# An antibody Fv against an XRE family regulator

The surface covered by this antibody was a patch of helices and loops on an XRE family transcriptional regulator from Bacillota. It combined exposed nonpolar side chains, open backbone and charges of both signs.

The target sequence, possibly one domain of the protein: MKGTLETIRIAKGYSQSEMARKLEIPTSTYYVYETGKRKVPMDIAEKVSKILGEDINDIFLPATFTVSKTKTNHTA

The starting design: VH: DVQLQESGPSLVKPSQTLSLTCSVTGDSITNSGWSWIRKFPGNRLEYMGYVRTDGSTLYNPSLKSRISITRDTSKNQYYLDLNSVTTEDTATYYCANQSRGYWGQGTLVTVSA VL: DIVLTQSPATLSVTPGNSVSLSCRASQSVQLVLHWYQQKSHESPRLLIKYASMRMSGIPSRFSGSGSGTDFTLSINSVETEDFGMYFCQQVYMGKQTFGGGTKLEIK

Here is the predicted structure of the unmutated complex.
């Protein structure tokens, strides 16, 4: 189910730019996370779960999720 | 477990403001979004509005001019205010966390003179 | 507004038989459709979210399918506790609407 993050974001009424702003990352970075073109760092996934108010496991499919990495790909 | 309980008046006069409280136990209201939904006579359900984890709101456009949803995180409560009610606002009102499937018991509010 | 049309309005079934309940949307809601059960004098109970994700504690005889505009709730081997109202809900783009419901009753 590629697009589960997109589906939940839309259901909560957030644009991609609103999500990016709340995560403090560029909108282009958010886009590559949401489309699965880049694995999502765990710290970003946890923030997404908090923003959306959904269980992290309901948002992220295993194939699109970077649970084994500790590196953060956000910008200040 | 998370529990929700609606409270407020069961009878409101036309043109007044309907005010309800949802008390939440078992989780902090800052961890999720929270909704108000109502059920009219005849089994029609209507979404009214939603307060997000950051406190921002999203309202049903048909109610936008009359509705306000607020919260008090120190009391773990959120509130519904519906202005200028008419008899068509008679319904059972529910507070809910829809994504997690938690609903209050519902409270019947009758609007009549 | 996105209109959800549920059919049939009433479905009579003998316990042990299987049924399918339909929900059709006036425009695509992708996968953002939920199914609820509501028995008399009870609050709605979330069965399925996002078209096919069965909630914890919901029996496996309940399943959801579909996407876009055409959605189905299936109940295999209906049990006596399953009788009541069933509602679909779409939450696409933050504009939530409910279907008119299907009453599942004993034949």
């Amino acid at each position: 189910m590629k697009g589960t993050l997109e589906t939940i974001r839309i259901a909560k009424g957030y644009s991609q730019s609103e999500m990016a702003r709340k995560l403090e990352i560029p909108t282009s970075t958010y886009y590559v996370y949401e489309t699965g073109k880049r694995k999502v760092p765990m710290d970003i996934a946890e923030k997404v779960s908090k923003i959306l108010g959904e269980d992290i496991n309901d948002i992220f499919l295993p194939a699109t999720f970077t649970v084994s990495k500790t590196k953060t790909n956000h910008t200040a | 477990d998370v529990q929700l309980q609606e409270s407020g008046p069961s009878l409101v006069k036309p043109s007044q403001t309907l005010s309800l409280t949802c008390s939440v136990t078992g989780d902090s209201i800052t961890n999720s979004g929270w909704s108000w939904i109502r059920k009219f006579p005849g089994n029609r359900l209507e979404y009214m509005g939603y307060v997000r984890t950051d406190g921002s709101t999203l309202y049903n456009p048909s109610l936008k001019s009359r509705i306000s949803i607020t919260r008090d995180t120190s009391k773990n409560q959120y509130y519904l205010d519906l202005n200028s009610v008419t008899t068509e606002d008679t319904a059972t009102y529910y507070c809910a966390n829809q994504s997690r499937g938690y609903w209050g018991q519902g409270t019947l509010v009758t609007v009549s003179a | 507004d996105i209109v959800l049309t549920q059919s049939p309005a009433t479905l009579s079934v003998t316990p042990g038989n299987s049924v399918s309940l339909s929900c059709r949307a006036s425009q695509s809601v992708q996968l953002v459709l939920h199914w609820y059960q509501q028995k008399s004098h009870e609050s709605p109970r979330l069965l399925i979210k996002y078209a096919s994700m069965r909630m914890s504690g919901i029996p496996s005889r309940f399943s959801g399918s579909g996407s876009g505009t055409d959605f189905t709730l299936s109940i295999n081997s209906v049990e006596t506790e399953d009788f009541g109202m069933y509602f679909c809900q779409q939450v696409y783009m933050g504009k939530q609407t409910f279907g008119g419901g299907t009453k599942l009753e004993i034949k």

All structures and outcomes here came from computer prediction, with nothing measured at the bench. Numbering runs sequentially along each chain, without an antibody numbering scheme. Binder residues are marked heavy or light, and all others belong to the target.

At the start, the light chain lay across Thr7, Ile8, Ile10 and Ala11 and reached the acidic Glu54 and Asp58. Heavy CDR-H2 covered Lys12 to Tyr14, along with Lys22 and Ile51. Each trial was compared with the baseline, the best design up to that point.

## The heavy-chain loops

Trial 1 made heavy S99R in CDR-H3, and the modelled interface was essentially unchanged. The serine had hydrogen-bonded to Glu54. The arginine instead lay along Gly53 to Asp55 and formed a salt bridge with Asp55, as did heavy Arg100. One polar arrangement seemed to have been traded for another of equal value, and the serine stayed.

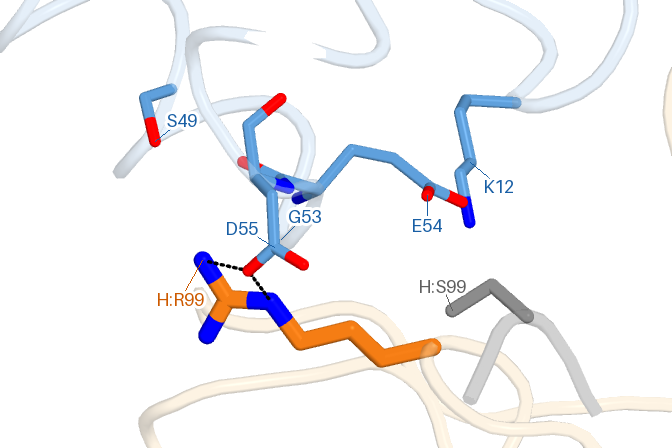
Heavy S99R near target Gly53, Glu54 and Asp55, with the old side chain gray, the new one orange and target residues blue. Throughout, dashed lines are the polar contacts of just the one model drawn; some don't hold up in repeat predictions, and the text doesn't count them.

With heavy R52L in trial 2, the modelled interface deteriorated. This CDR-H2 arginine had hydrogen-bonded to the backbone of Lys12 and Gly13 while resting against Tyr14. A leucine side chain cannot donate hydrogen bonds, a likely reason why the variant could not be placed reliably on the target.

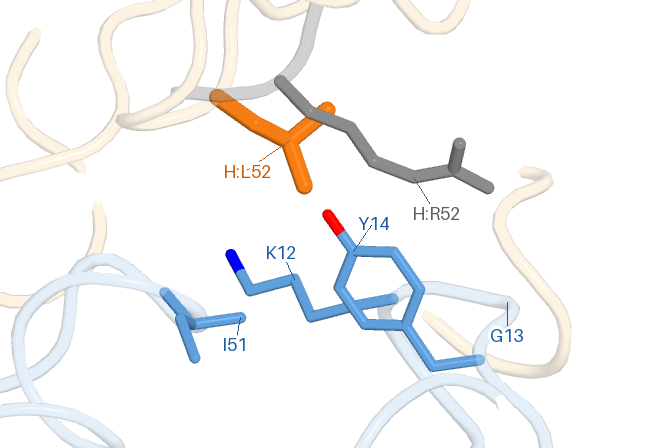
Heavy R52L beside target Lys12, Gly13 and Tyr14.

## Around the N-terminal helix and Gly53

Trial 3 combined heavy S32N with light Q30R, V32A and S52V, and the modelled interface improved. Light Arg30 formed a salt bridge with Glu6, where the glutamine had only brushed Ile10. Light Val52 packed against Met1, whereas the serine had lacked a steady partner, and light Lys49 settled against Asp58. Light Ala32 gave up the valine's packing on Thr7 and Ala11, while heavy position 32 still only grazed Gly53. No single mutation could take the credit, and all four entered the baseline.

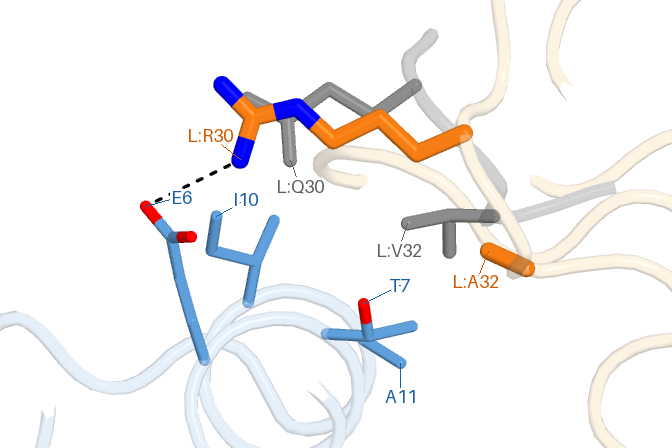
Light Q30R and V32A with target Glu6, Thr7, Ile10 and Ala11.

Trial 4 paired heavy T53S with heavy S99A, and the modelled interface deteriorated. Heavy Thr53 had hydrogen-bonded to the backbone of Lys50 and Ile51, and heavy Ser99 to that of Gly53. Neither replacement kept those bonds, and the bond from heavy Tyr50 to Lys12 also went. Alanine lacks a hydroxyl, while serine has one but may position it less firmly than threonine does.

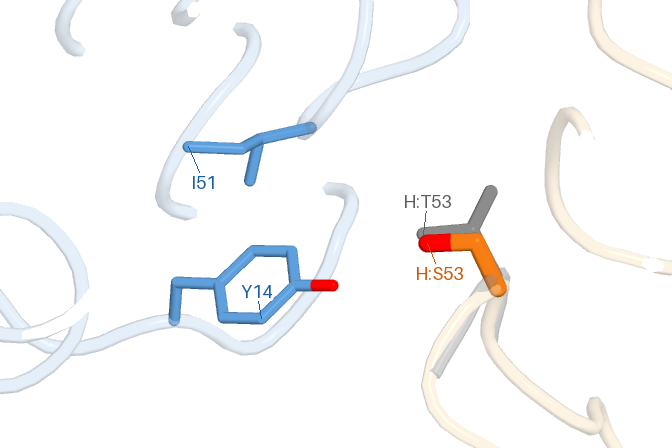
Heavy T53S near target Tyr14 and Ile51, with the old binder laid onto the new pose.

Heavy N32Y, in trial 5, left the modelled interface about level. The larger CDR-H1 side chain skimmed Gly53 just as the asparagine had. Heavy Ser99 gained a hydrogen bond to Lys12, but the baseline stood.

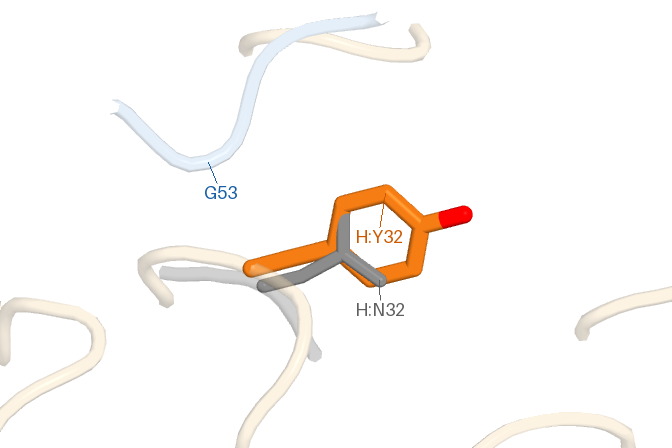
Heavy N32Y near target Gly53, with the old binder laid onto the new pose.

## CDR-L2, CDR-L3 and their neighbours

The mutation in trial 6 was light Y50H, and the modelled interface deteriorated. The CDR-L2 tyrosine had packed on Thr7 and Ile8 and hydrogen-bonded to Glu54. Histidine kept only the Ile8 contact, the binder shifted, and CDR-L3 lost its packing on Ile10. The shorter side chain probably could not span both the helix and the acid.

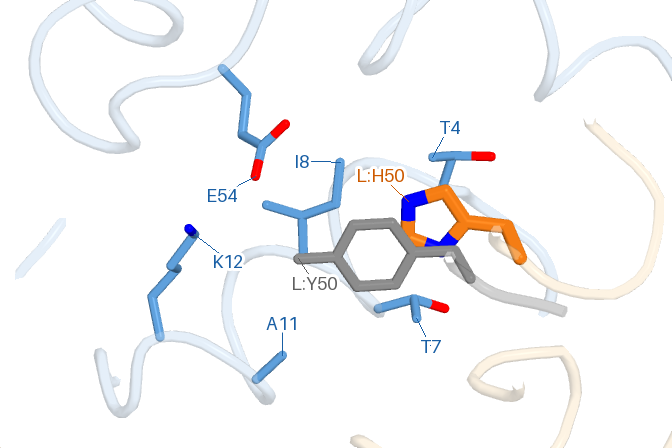
Light Y50H among target Thr7, Ile8 and Glu54.

Trial 7 introduced light Y92N, which improved the modelled interface and was carried forward. The CDR-L3 tyrosine had packed on Ile10, which the asparagine scarcely reached, and light Lys49 lost its packing on Asp58. These losses did not explain the gain, but they suggested that a large ring was unnecessary here.

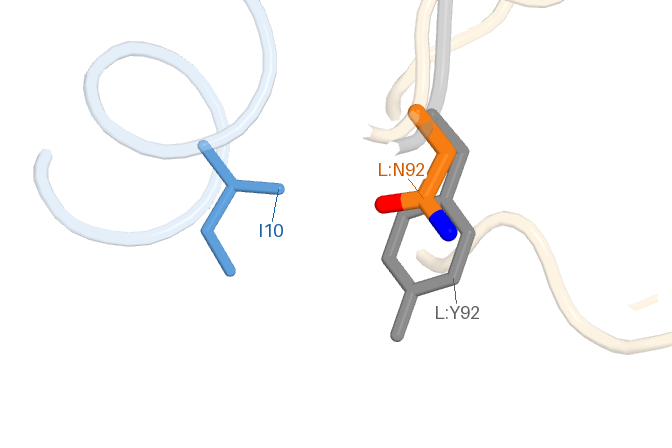
Light Y92N beside target Ile10.

Trial 8 brought together heavy L58M and light K49E, Y50F and N92S. The modelled interface deteriorated sharply, and no dependable pose emerged. Light Lys49, a framework residue, had formed salt bridges with Glu54 and Asp58, so a glutamate there would be expected to repel them. Phenylalanine also removed the hydroxyl that had bonded to Glu54. The other two positions had made only faint contact, though the blame could not be divided.

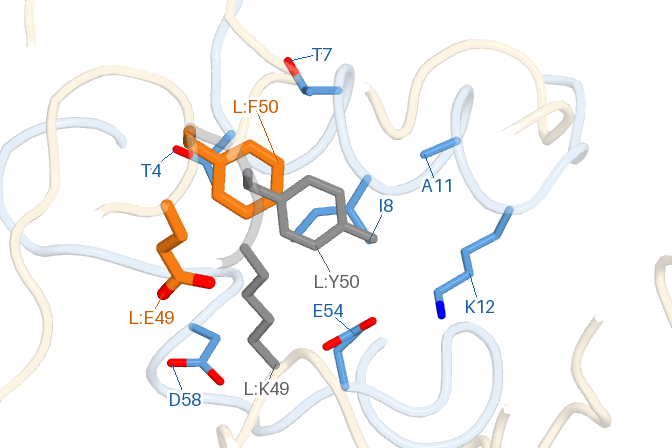
Light Y50F and K49E with target Thr7, Ile8, Glu54 and Asp58.

Under light R30F and Y50F, in trial 9, the modelled interface deteriorated severely. Light Phe50 still packed on Thr7 and Ile8 but lost Glu54. Light Arg30 had by then been only loosely touching Glu6, Thr7 and Ile10, and its replacement just grazed Thr7. The binder moved, and light Leu31 and Val52 came off Met1. The missing hydroxyl was a plausible cause, but it was not tested alone.

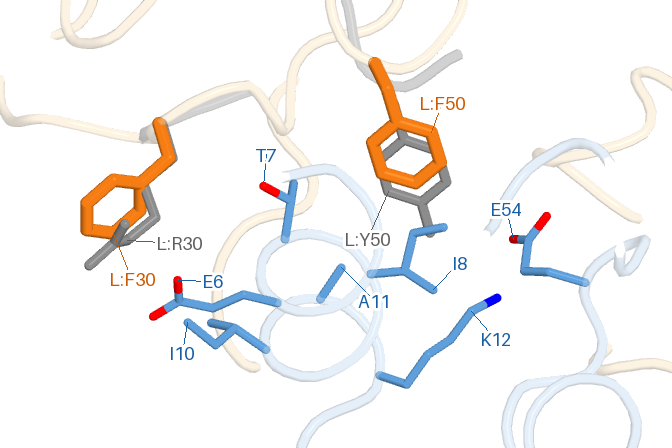
Light Y50F and R30F with target Glu6, Thr7, Ile8 and Glu54.

Light Q96H improved the modelled interface in trial 10 and joined the baseline. The CDR-L3 glutamine had made no steady contact, and the histidine lightly touched Ala11, while light Met93 came off Ile10. Such small changes gave no clear explanation.

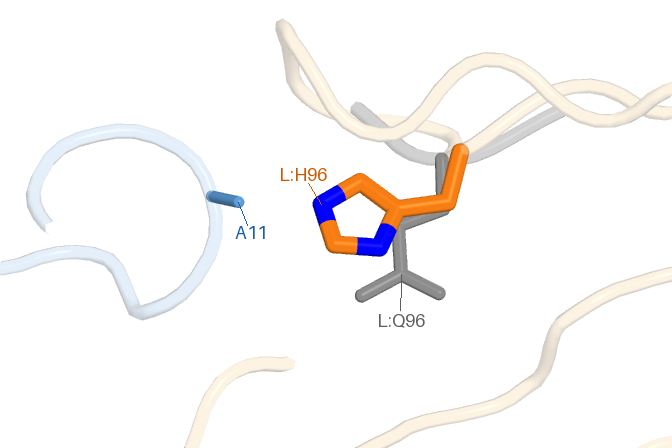
Light Q96H near target Ala11.

## CDR-H2 and the rim

Trial 11 made heavy T53I, L58R and S99P with light R30G, and the modelled interface deteriorated greatly. Heavy Ile53 lost the hydrogen bond to the Ile51 backbone, and heavy Pro99 lost those to Lys12 and Glu54. Light Gly30 gave up faint contacts with Thr7 and Ile10. In the shifted pose, heavy Arg58 bonded to the Gly13 backbone and light Tyr50 packed on Ala11, apparently too little to compensate. As in trial 4, heavy positions 53 and 99 changed together, so their roles could not be separated.

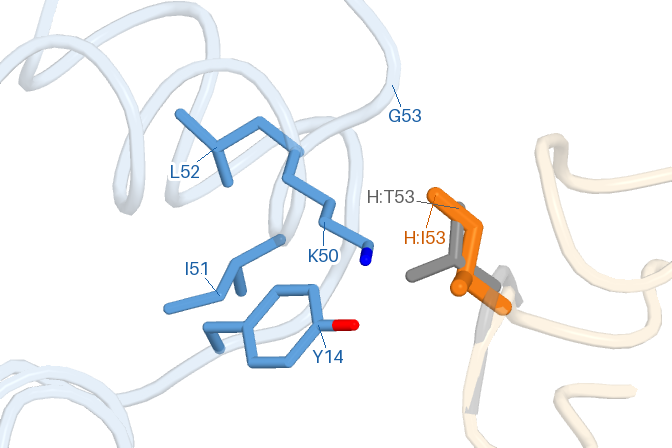
Heavy T53I near target Lys50, Ile51 and Gly53.

In trial 12, light M93H made no appreciable difference to the modelled interface and was set aside. Neither side chain held a steady contact with the target.

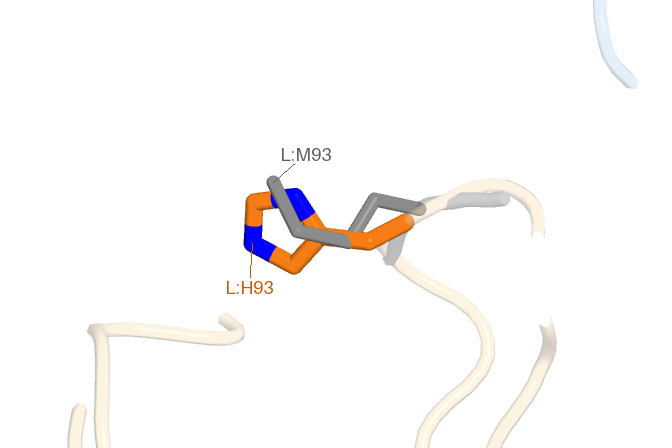
Light M93H, with no target residue close enough to be drawn.

Trial 13 combined light M93H with heavy S56I; the modelled interface improved, and both were kept. Neither position touched the target steadily, before or after. Elsewhere in CDR-H2, heavy Thr53 gained a hydrogen bond to Tyr14, while heavy Arg52 lost its bond to the Lys12 backbone and came near the like-charged Lys22. Since the histidine alone had been neutral, the gain probably came from the isoleucine or the pairing, perhaps through an adjustment of the loop.

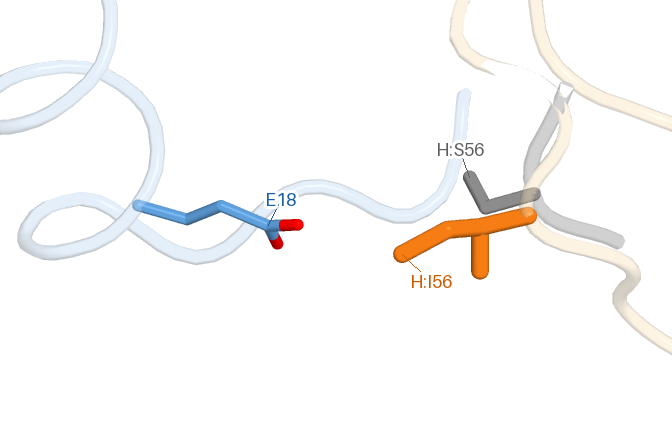
Heavy S56I with target Glu18.

The modelled interface held steady with light R54S in trial 14. This CDR-L2 position had no lasting target contact with or without its charge, and the arginine remained.

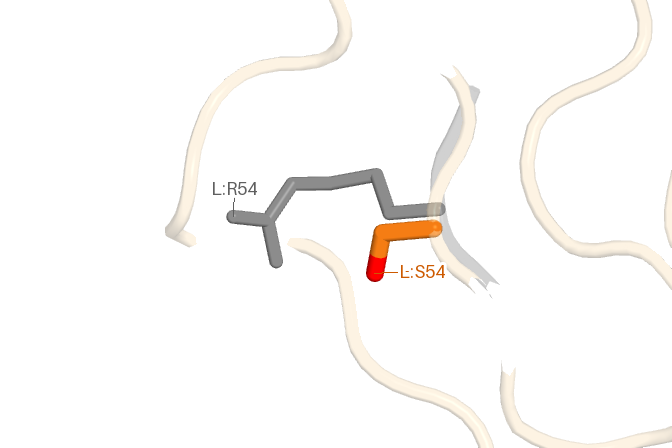
Light R54S, with no target residue near enough to show.

## From the first CDRs across the interface

Heavy N32D and light A32V made up trial 15, where the modelled interface deteriorated markedly. The restored valine packed on Ala11, where the alanine had only brushed Thr7, and light His93 packed on Ile10. The aspartate grazed Lys12 as well as Gly53. Added contacts did not account for the decline, though an acid near the target's acidic loop, or crowding by the valine, might have contributed.

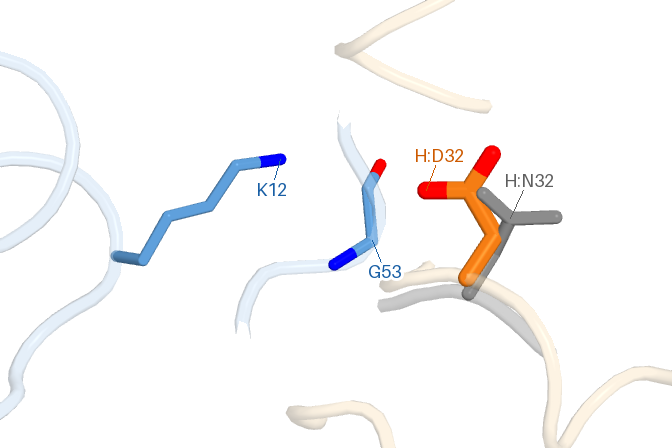
Heavy N32D near target Lys12 and Gly53.

Trial 16 applied heavy Y50T and S99I with light Y50N and V91A. The modelled interface deteriorated steeply, leaving no trustworthy pose. Heavy Tyr50 had packed on Lys12 and bonded to its backbone, and heavy Ser99 had bonded to Lys12 and Gly53. Light Tyr50 had linked Thr7 and Ile8 to Glu54, and light Val91 had covered Ala11. Shortening three side chains and making the fourth nonpolar probably removed too much support at once.

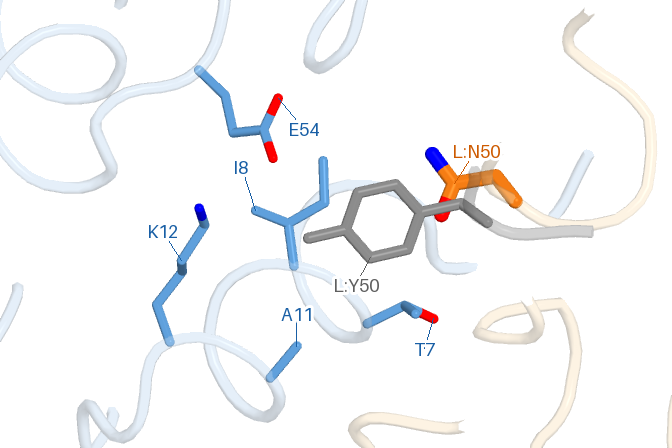
Light Y50N with target Thr7, Ile8 and Glu54, the variant laid onto the earlier design's pose.

Trial 17, heavy Q98E, left the modelled interface much as it was. Neither residue at this CDR-H3 position engaged the target steadily. Light Tyr50 added packing against Glu54, but the mutation was not adopted.

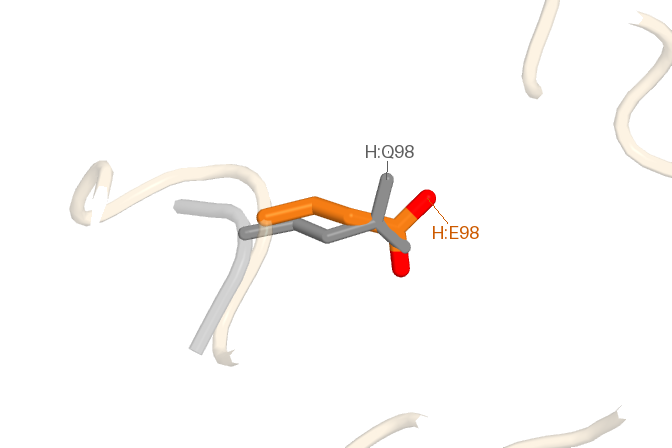
Heavy Q98E, with no target residue within drawing range.

Light M55V in trial 18 likewise produced no real change in the modelled interface. Both nonpolar side chains lacked steady target contact, and the methionine was retained.

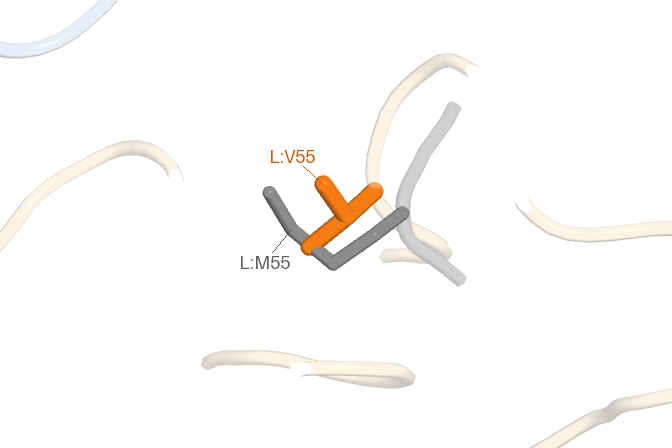
Light M55V, with no target residue close enough to appear.

## What this surface asks of a binder

The best design came from trial 13, and its confidently modelled interface was far better than the starting one. It carried heavy S32N and S56I with light Q30R, V32A, S52V, Y92N, M93H and Q96H.

Its sequence: VH: DVQLQESGPSLVKPSQTLSLTCSVTGDSITNNGWSWIRKFPGNRLEYMGYVRTDGITLYNPSLKSRISITRDTSKNQYYLDLNSVTTEDTATYYCANQSRGYWGQGTLVTVSA VL: DIVLTQSPATLSVTPGNSVSLSCRASQSVRLALHWYQQKSHESPRLLIKYAVMRMSGIPSRFSGSGSGTDFTLSINSVETEDFGMYFCQQVNHGKHTFGGGTKLEIK

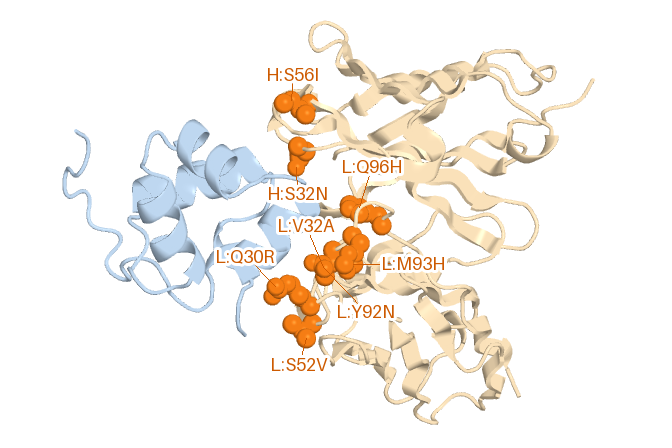
The final complex, with the target pale blue, the binder pale orange and side chains that differ from the start as orange spheres.

The predictions favored keeping two residues whose single replacement did harm: light Tyr50, with its ring on Thr7 and Ile8 and its hydroxyl at Glu54, and heavy Arg52, which ended up bonding to Gly13, packing on Tyr14 and pairing with Glu18.

Less directly, they favored hydrogen-bonding side chains at heavy 50, 53 and 99, facing Lys12, Tyr14, Ile51 and Gly53. Charges were complementary, with light Lys49 at Glu54 and Asp58, light Arg30 at Glu6, heavy Arg100 at Asp55 and heavy Asp54 at Lys22. Nonpolar light Leu31 and Val91 covered Met1 and Ala11. At the rim, the predictions preferred light Asn92 and His96 and, alongside light His93, heavy Ile56, for reasons the contacts left unclear.

The predictions argued against shortening the central tyrosines, stripping out hydrogen-bond donors or placing an acid opposite Glu54 and Asp58, although much of that evidence came from grouped mutations. Extra contacts alone were no guarantee of a better modelled interface.